# A nanobody against a SWIM zinc finger protein

A phenylalanine, set in a helix near an aspartate and a leucine, marks the site on this target, a SWIM zinc finger protein from Desulfallas thermosapovorans.

Target sequence, possibly a single domain: MLRRLLGKVDDGRFGRALAGMQAGWQWECKERKAGYVEGYVKHGSKQYMVVIERRGRGGTARCSCEDAVKRGVLCKHIAFAAMSELGLAAAARSAHRQLQVLGR

Starting nanobody: DVQLVESGGGLVQPGGSLRLSCAASESILSSEWMAWYRQGPGEQRELVAVIRRTGATFYADSVKGRFTISRDNAKNMVYLLMSNLRPEDTAVYYCNRDNNTPWGQGTQVTVSS

In silico complex, binder last:
């Protein structure tokens, strides 16, 4: 469960994932199936592979970034991927965009 | 699905304060986060504030120090206390949660002289 996984992310990395969201990071999901999500977190020329797999009621995750590989932690990229799948970063998904009011 | 109803918006002068409320139709205890977003005319919806289940809070830089998010799990309520309001805070404000919940109608905040 993505929600339980995200709940294990420390507040610092959670905050850095939010900062990434506002800085225009992108989550590109490559595969989504029952109990499995795989994709890339991208910003500029950098990308990091993230895999999240179900384990019981929660999940395990890995990322290709140095923080995850060397420290075995739920890094900011894993947090960003989970947030994106849960819709925290969902931009307006309106089928309609209103024209900007021309008063300038 | 959980329904979220925003209220508390209105017309206020610059420097004023408002408290927005978000009422949830079901328990919010299972949500890892609750959040406020806003959308100005012709703009994309932007994240304003987030509160985690643990109580940790996060804010957009444009509102940090002026806005406070809080939650009352017993009442299924989320609040946004807005202080020192500026004209650029004019927007429709929406709350949401960690489950791709459809957006509500929001509540309009207008900051004008």
């Amino acid at each position: 469960m993505l929600r339980r996984l995200l709940g294990k992310v420390d507040d610092g990395r959670f905050g850095r994932a939010l900062a990434g969201m506002q800085a225009g990071w992108q989550w590109e999901c490559k595969e989504r199936k029952a109990g499995y999500v795989e994709g890339y977190v991208k910003h500029g020329s950098k990308q990091y592979m993230v895999v999240i797999e179900r384990r019981g009621r929660g999940g395990t995750a890995r990322c290709s970034c140095e923080d995850a590989v060397k420290r075995g932690v739920l890094c900011k990229h894993i947090a960003f991927a989970a947030m994106s799948e849960l819709g925290l970063a969902a931009a307006a998904r309106s089928a309609h965009r209103q024209l900007q009011v021309l008063g300038r | 699905d959980v329904q979220l109803v925003e209220s508390g918006g209105g017309l206020v002068q610059p420097g004023g304060s408002l408290r927005l409320s978000c009422a949830a139709s079901e328990s919010i205890l299972s949500s890892e986060w609750m959040a406020w977003y806003r959308q100005g005319p012709g703009e994309q919806r932007e994240l304003v504030a987030v509160i985690r289940r643990t109580g940790a809070t996060f804010y957009a830089d444009s509102v940090k120090g002026r806005f406070t998010i809080s939650r009352d799990n017993a009442k299924n309520m989320v609040y946004l206390l807005m202080s020192n309001l500026r004209p650029e805070d004019t927007a429709v404000y929406y709350c949401n949660r960690d489950n791709n919940t459809p957006w509500g109608q929001g509540t309009q905040v207008t900051v004008s002289s």

All structures and binding outcomes here were computed, and none was measured experimentally. Numbering is sequential along each chain rather than by an antibody scheme, and every mutation was in the binder.

## CDR2 and CDR3 across the site

The first mutant combined p.Arg52Ala and p.Asp98Leu. In CDR2, Arg52 had hydrogen-bonded to the backbone of target Leu6 and Val9, formed a salt bridge with Asp11 and rested against Phe14. In CDR3, Asp98 had paired with target Arg3. The mutant was predicted to bind far less readily than the starting design. No reliable pose emerged, plausibly because neither replacement could form a salt bridge.

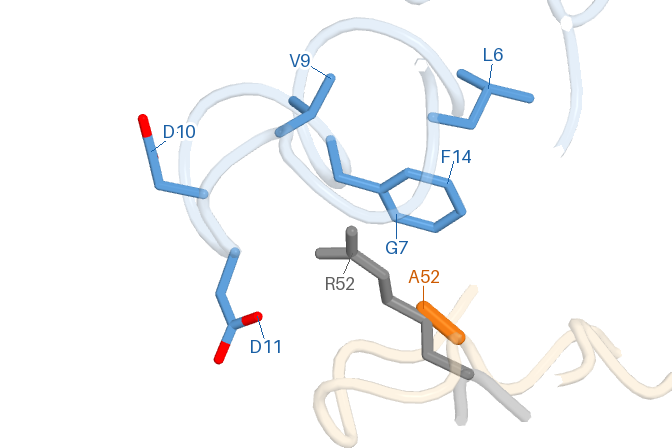
p.Arg52Ala near target Leu6, Val9, Asp11 and Phe14, with the old side chain gray, the new one orange and target residues blue. These views use one predicted model apiece and draw its polar contacts as dashes; the text counts only contacts that most of the models share.

Next, p.Phe58Leu removed a CDR2 ring lying across target Asp11, Phe14, Gly15 and Leu18, while p.Asp98Asn neutralized the partner of Arg3. The modelled complex was weaker. In a shifted pose, Leu58 reached only Asp11 and Asn98 met target Gly87. Binder Glu32 took over the salt bridge to Arg3, but CDR3 lost its backbone hydrogen bonds to target Leu86. Reduced coverage of the helix may have contributed.

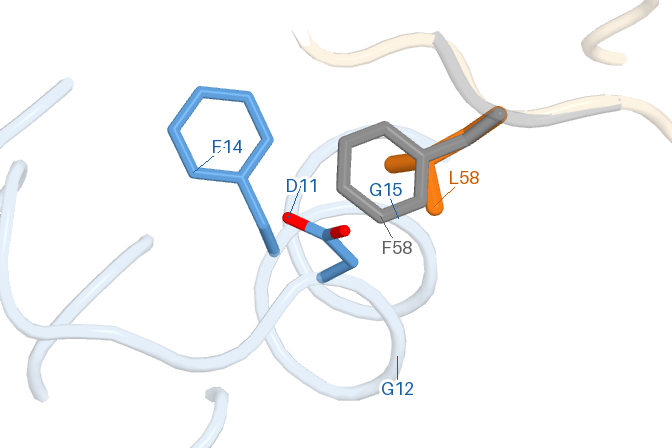
p.Phe58Leu near target Asp11, Phe14 and Gly15, with the old binder laid onto the new pose.

The pair p.Ser30Pro and p.Asn100Leu altered residues that made backbone hydrogen bonds, from CDR1 to target Arg3 and from CDR3 to target Leu86, respectively. Against the starting design, predicted binding was roughly a tie. The pose moved, Pro30 made no lasting contact and Leu100 leaned on Arg3, suggesting that those bonds were dispensable.

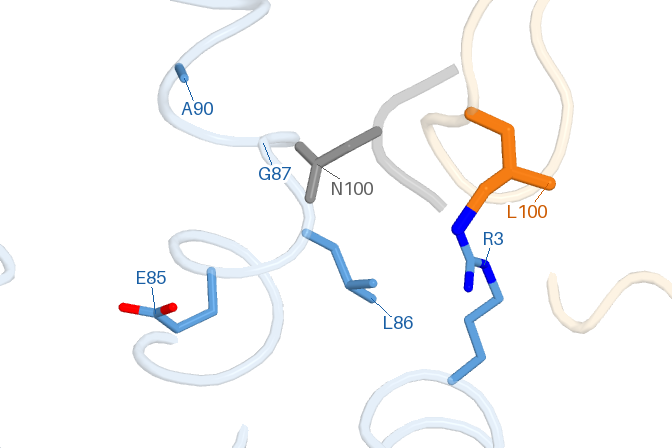
p.Asn100Leu near target Arg3, Leu86 and Gly87.

With p.Arg52Asp and p.Phe58Leu, both CDR2 contacts to target Asp11 and Phe14 changed. Predicted binding deteriorated sharply, leaving no dependable pose. Leu58 had permitted a pose earlier, so suspicion fell on Asp52, which target Asp11 would probably repel.

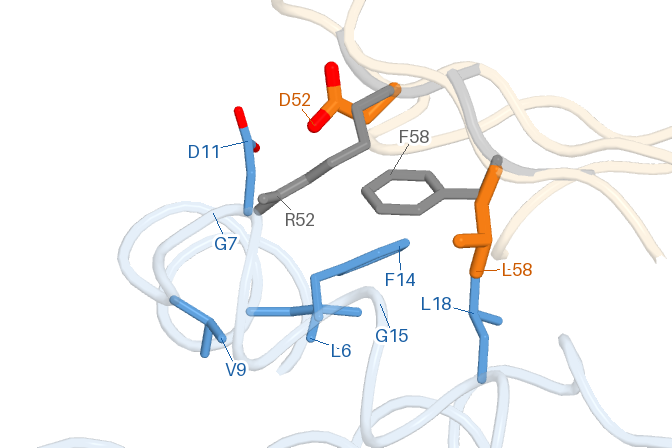
p.Arg52Asp and p.Phe58Leu laid onto the earlier pose, near target Asp11, Phe14 and Leu18.

Then p.Phe58Tyr added a hydroxyl to the ring over the target's Phe14 helix, and p.Asn100Ser shortened a residue touching target Leu86 and Gly87. Put simply, the mutant was predicted to stick more tightly, and it became the best design so far. In a shifted pose, Tyr58 lay on Gly15 and Leu18 and hydrogen-bonded to target Gln22. Ser100 made a backbone hydrogen bond to target Arg93, which also gained a salt bridge with framework Asp1. These new polar contacts may have helped, though neither mutation could be credited alone.

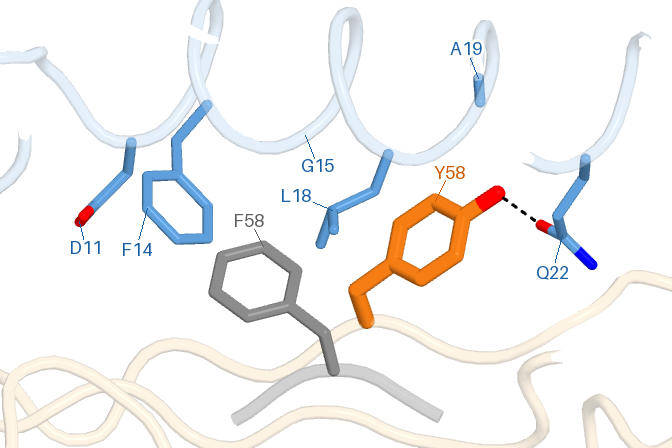
p.Phe58Tyr near target Gly15, Leu18 and Gln22.

## Around target Asp11 and the flanking helices

On that new background, p.Arg52Ile replaced the salt-bridge partner of target Asp11, and p.Ala56Tyr enlarged a small CDR2 residue touching the same aspartate. The binder was expected to engage much less readily. It had no credible pose, perhaps because isoleucine offered no polar bonds and tyrosine crowded the area.

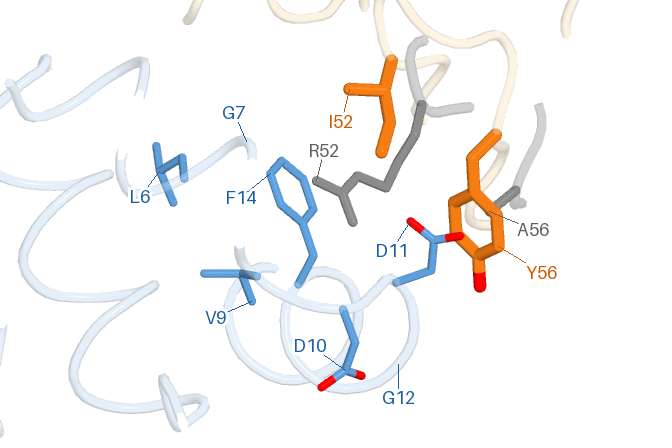
p.Arg52Ile and p.Ala56Tyr near target Val9, Asp11 and Phe14.

Mutations p.Glu32Arg and p.Tyr58Lys put positive charges where CDR1 had touched target Leu6 and Gly7, and where the ring had met Gly15, Leu18 and Gln22. The predicted complex was far weaker, with no settled pose. Repulsion from target Arg3 and loss of the ring were both possible causes.

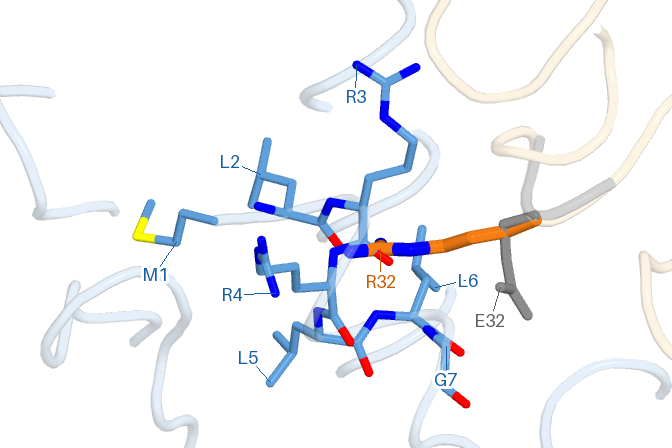
p.Glu32Arg laid onto the earlier pose, near target Arg3, Leu6 and Gly7.

The following mutant carried p.Ala56Leu, beside target Asp11, and p.Pro102Met, at a CDR3 proline that grazed target Ser94. The best design so far kept a large predicted advantage. Leu56 and Met102 touched those same partners, but backbone hydrogen bonds from binder Asn99 and Ser100 disappeared. Removing proline may have loosened CDR3, although the contacts hardly explained so large a drop.

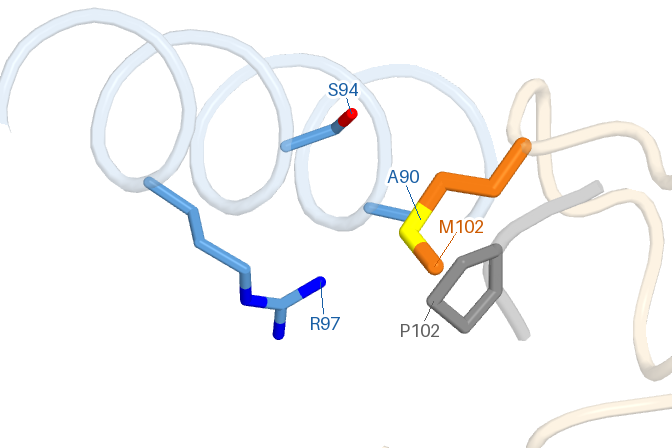
p.Pro102Met near target Ala90, Ser94 and Arg97.

In CDR2, p.Thr54Trp enlarged a residue that brushed target Asp11, while p.Tyr58Leu removed the ring on Gly15, Leu18 and Gln22. Computed binding deteriorated. Trp54 found no stable partner and Leu58 touched only target Phe14, again suggesting that leucine covered too little of the helix.

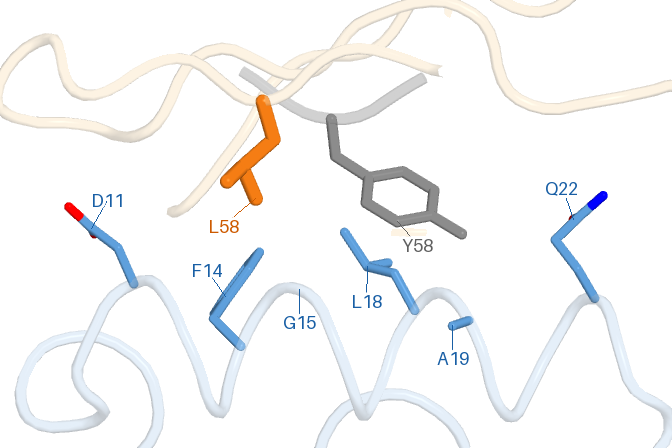
p.Tyr58Leu near target Phe14, Leu18 and Gln22.

## CDR1 and CDR3 near target Arg3

In CDR1, p.Leu29Ser changed a residue with no regular target contact, and p.Glu32Tyr changed the one on target Leu6 and Gly7. The mutant was predicted to stick less tightly. Ser29 stayed clear, while Tyr32 lay against Arg3, Arg4 and Gly7. Losing an acid near those arginines, or a leucine that supported the loop, could have been responsible.

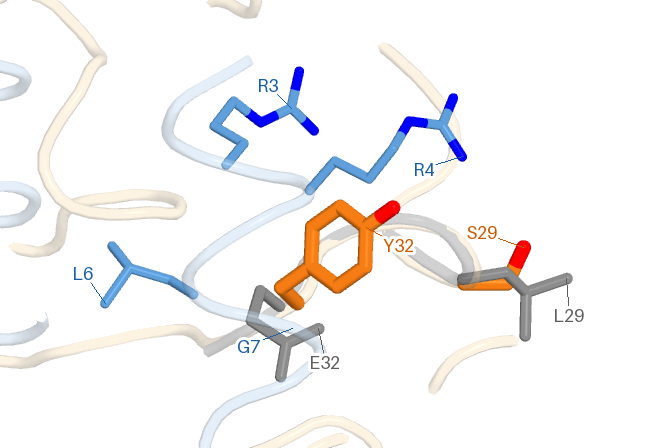
p.Glu32Tyr and p.Leu29Ser with target Arg3, Arg4, Leu6 and Gly7.

In CDR3, p.Asn99Gly and p.Ser100Arg replaced residues hydrogen-bonded to target Met83 and Gly87, and to Arg93, respectively. The binder was predicted to bind about as before, and the mutations were not kept. The pose shifted, leaving Gly99 with only glancing contacts and Arg100 against the like-charged target Arg3. Gains elsewhere, including a backbone hydrogen bond from binder Asp61 to target Gln22, may have compensated.

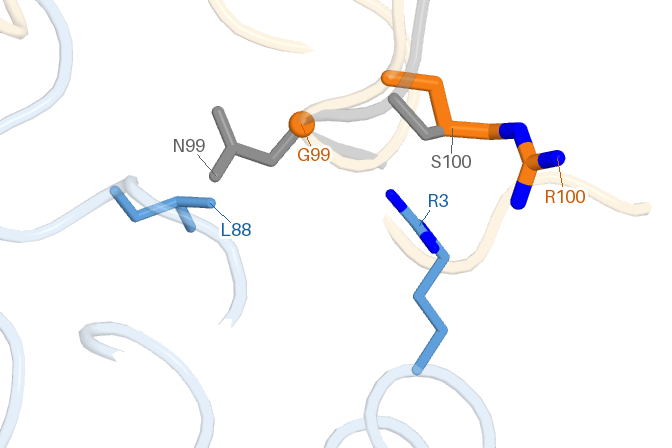
p.Ser100Arg and p.Asn99Gly near target Arg3 and Leu88, with the old binder laid onto the new pose.

Next came p.Arg52Tyr, at the partner of target Asp11, and p.Arg97Thr, which removed a binder charge close to target Arg3. The modelled complex was much weaker and had no trustworthy pose. Any relief of repulsion apparently could not offset losing the arginine's bonds in CDR2.

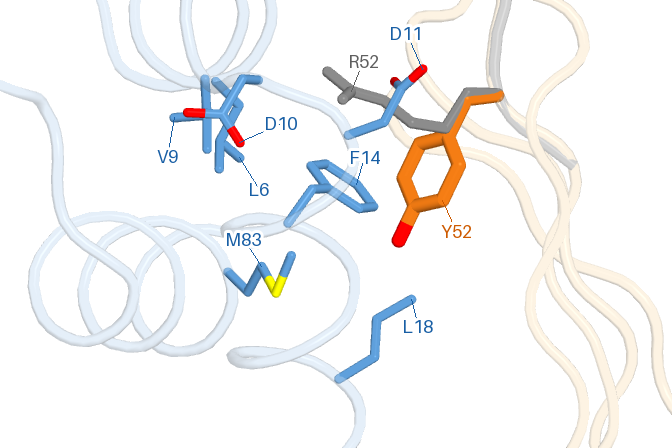
p.Arg52Tyr laid onto the earlier pose, near target Leu6, Asp11 and Phe14.

## The Phe14 helix and its neighbours

Mutations p.Tyr58Arg and p.Asp98Asn removed the ring on target Gly15, Leu18 and Gln22 and the acid paired with target Arg3. The prediction strongly favored the best design so far. No convincing pose remained, perhaps because a charged chain suited the nonpolar patch poorly and asparagine could not keep the salt bridge.

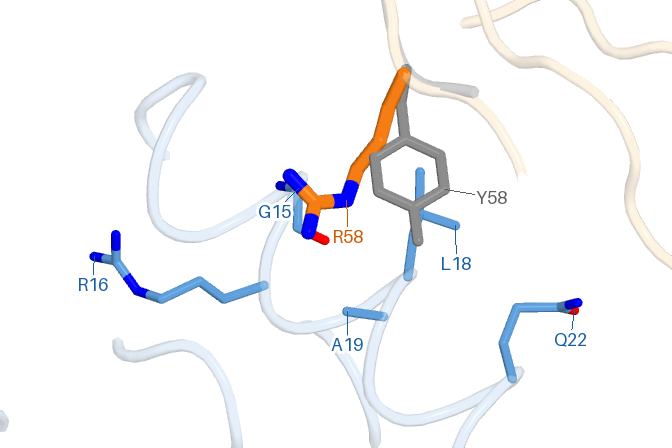
p.Tyr58Arg near target Gly15, Leu18 and Gln22.

At the same positions, p.Tyr58Phe removed the hydroxyl bonded to target Gln22, and p.Asp98Glu lengthened the acid facing Arg3. Predicted binding improved, making this the best design so far. Phe58 again covered target Asp11, Phe14, Gly15 and Leu18, and Glu98 kept the salt bridge. Binder Thr101 gained hydrogen bonds to target Ser94 and the Ala90 backbone. The longer acid may have let CDR3 settle better, but its effect was not isolated.

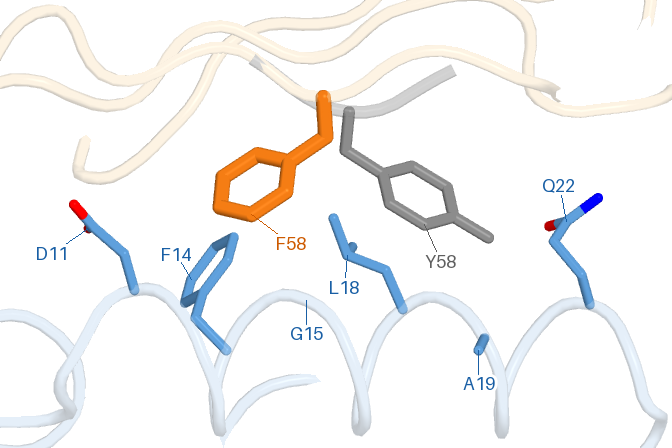
p.Tyr58Phe near target Asp11, Phe14, Gly15 and Leu18.

From there, p.Arg52Asn and p.Phe58Tyr altered both residues lying on target Asp11 and Phe14. The mutant was expected to stick far less tightly, and no firm pose was found. Tyr58 had been accommodated before, which pointed to the short, neutral Asn52.

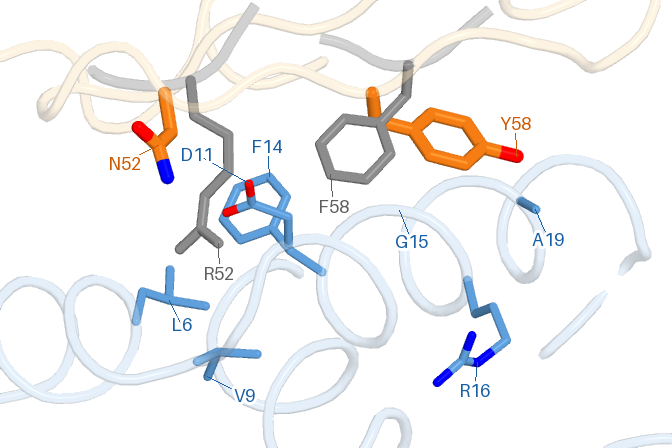
p.Phe58Tyr and p.Arg52Asn near target Val9, Asp11 and Phe14.

Mutations p.Arg52Ile and p.Phe58Leu made those same contacts to target Asp11 and Phe14 aliphatic. The binder was predicted to engage far less readily. Its pose was unresolved, consistent with losing both the salt bridge and the ring.

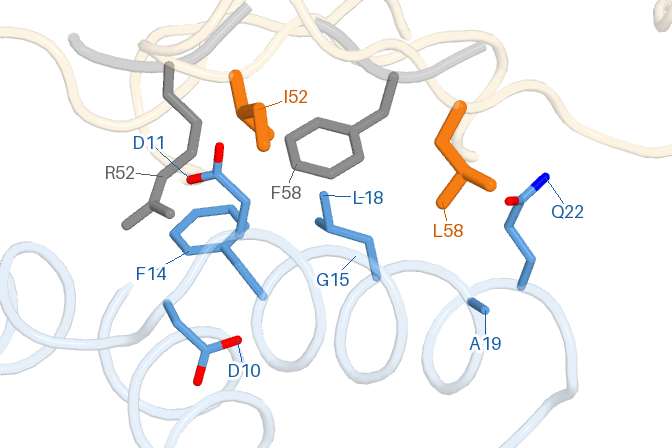
p.Arg52Ile and p.Phe58Leu near target Asp11, Phe14 and Leu18.

The pair p.Glu32Pro and p.Arg52Lys changed the CDR1 residue on target Leu6 and the arginine bonded to Leu6, Val9 and Asp11. The computed complex was far weaker, without a reliable pose. Lysine kept the charge but probably could not reproduce the guanidinium group's spread of hydrogen bonds. Proline may also have distorted CDR1.

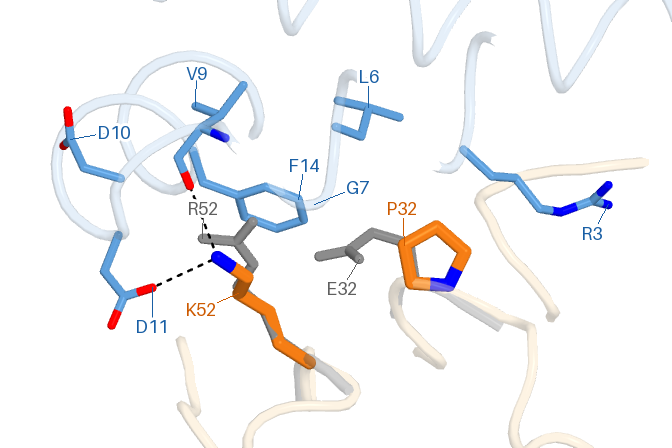
p.Arg52Lys and p.Glu32Pro near target Leu6, Val9, Asp11 and Phe14.

## The interface as a whole

The best design overall came from p.Tyr58Phe with p.Asp98Glu. Because position 58 had reverted, it differed from the start only by p.Asp98Glu and p.Asn100Ser. It was predicted to bind far better than the start, with a confidently modelled interface.

Final nanobody: DVQLVESGGGLVQPGGSLRLSCAASESILSSEWMAWYRQGPGEQRELVAVIRRTGATFYADSVKGRFTISRDNAKNMVYLLMSNLRPEDTAVYYCNRENSTPWGQGTQVTVSS

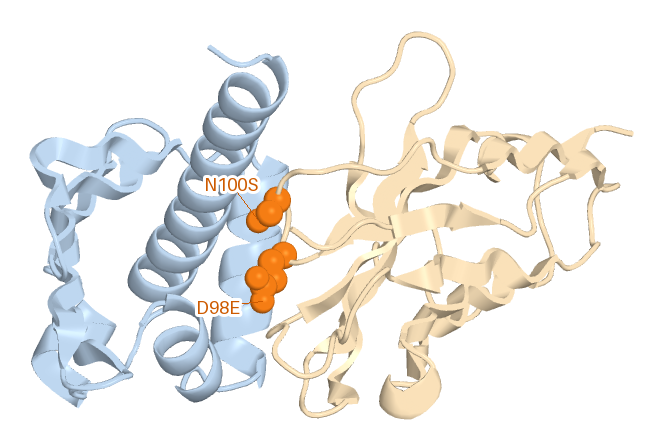
The final complex, with the target pale blue, the binder pale orange and side chains that differ from the start as orange spheres.

Above all, the predictions favored arginine at binder position 52, bonding to target Asp11 and the Leu6 and Val9 backbone beside Phe14. Every mutant lacking it lost its pose, although each carried a second mutation. They also favored phenylalanine or tyrosine at 58 over target Gly15 and Leu18, supported in the final design by binder Trp33, Leu47 and Val50, and an acid at 98 facing target Arg3. On the far helix, binder Asp1 paired with target Arg93 and Arg97, and Thr101 hydrogen-bonded to Ala90, Ala91 and Ser94.

Binder positions 30, 99 and 100 appeared more forgiving. With the caution that all mutations came in pairs, the predictions argued against leucine or a positive charge at 58, a neutral residue at 98, added bulk at 54 or 56, and replacing Glu32 or Pro102.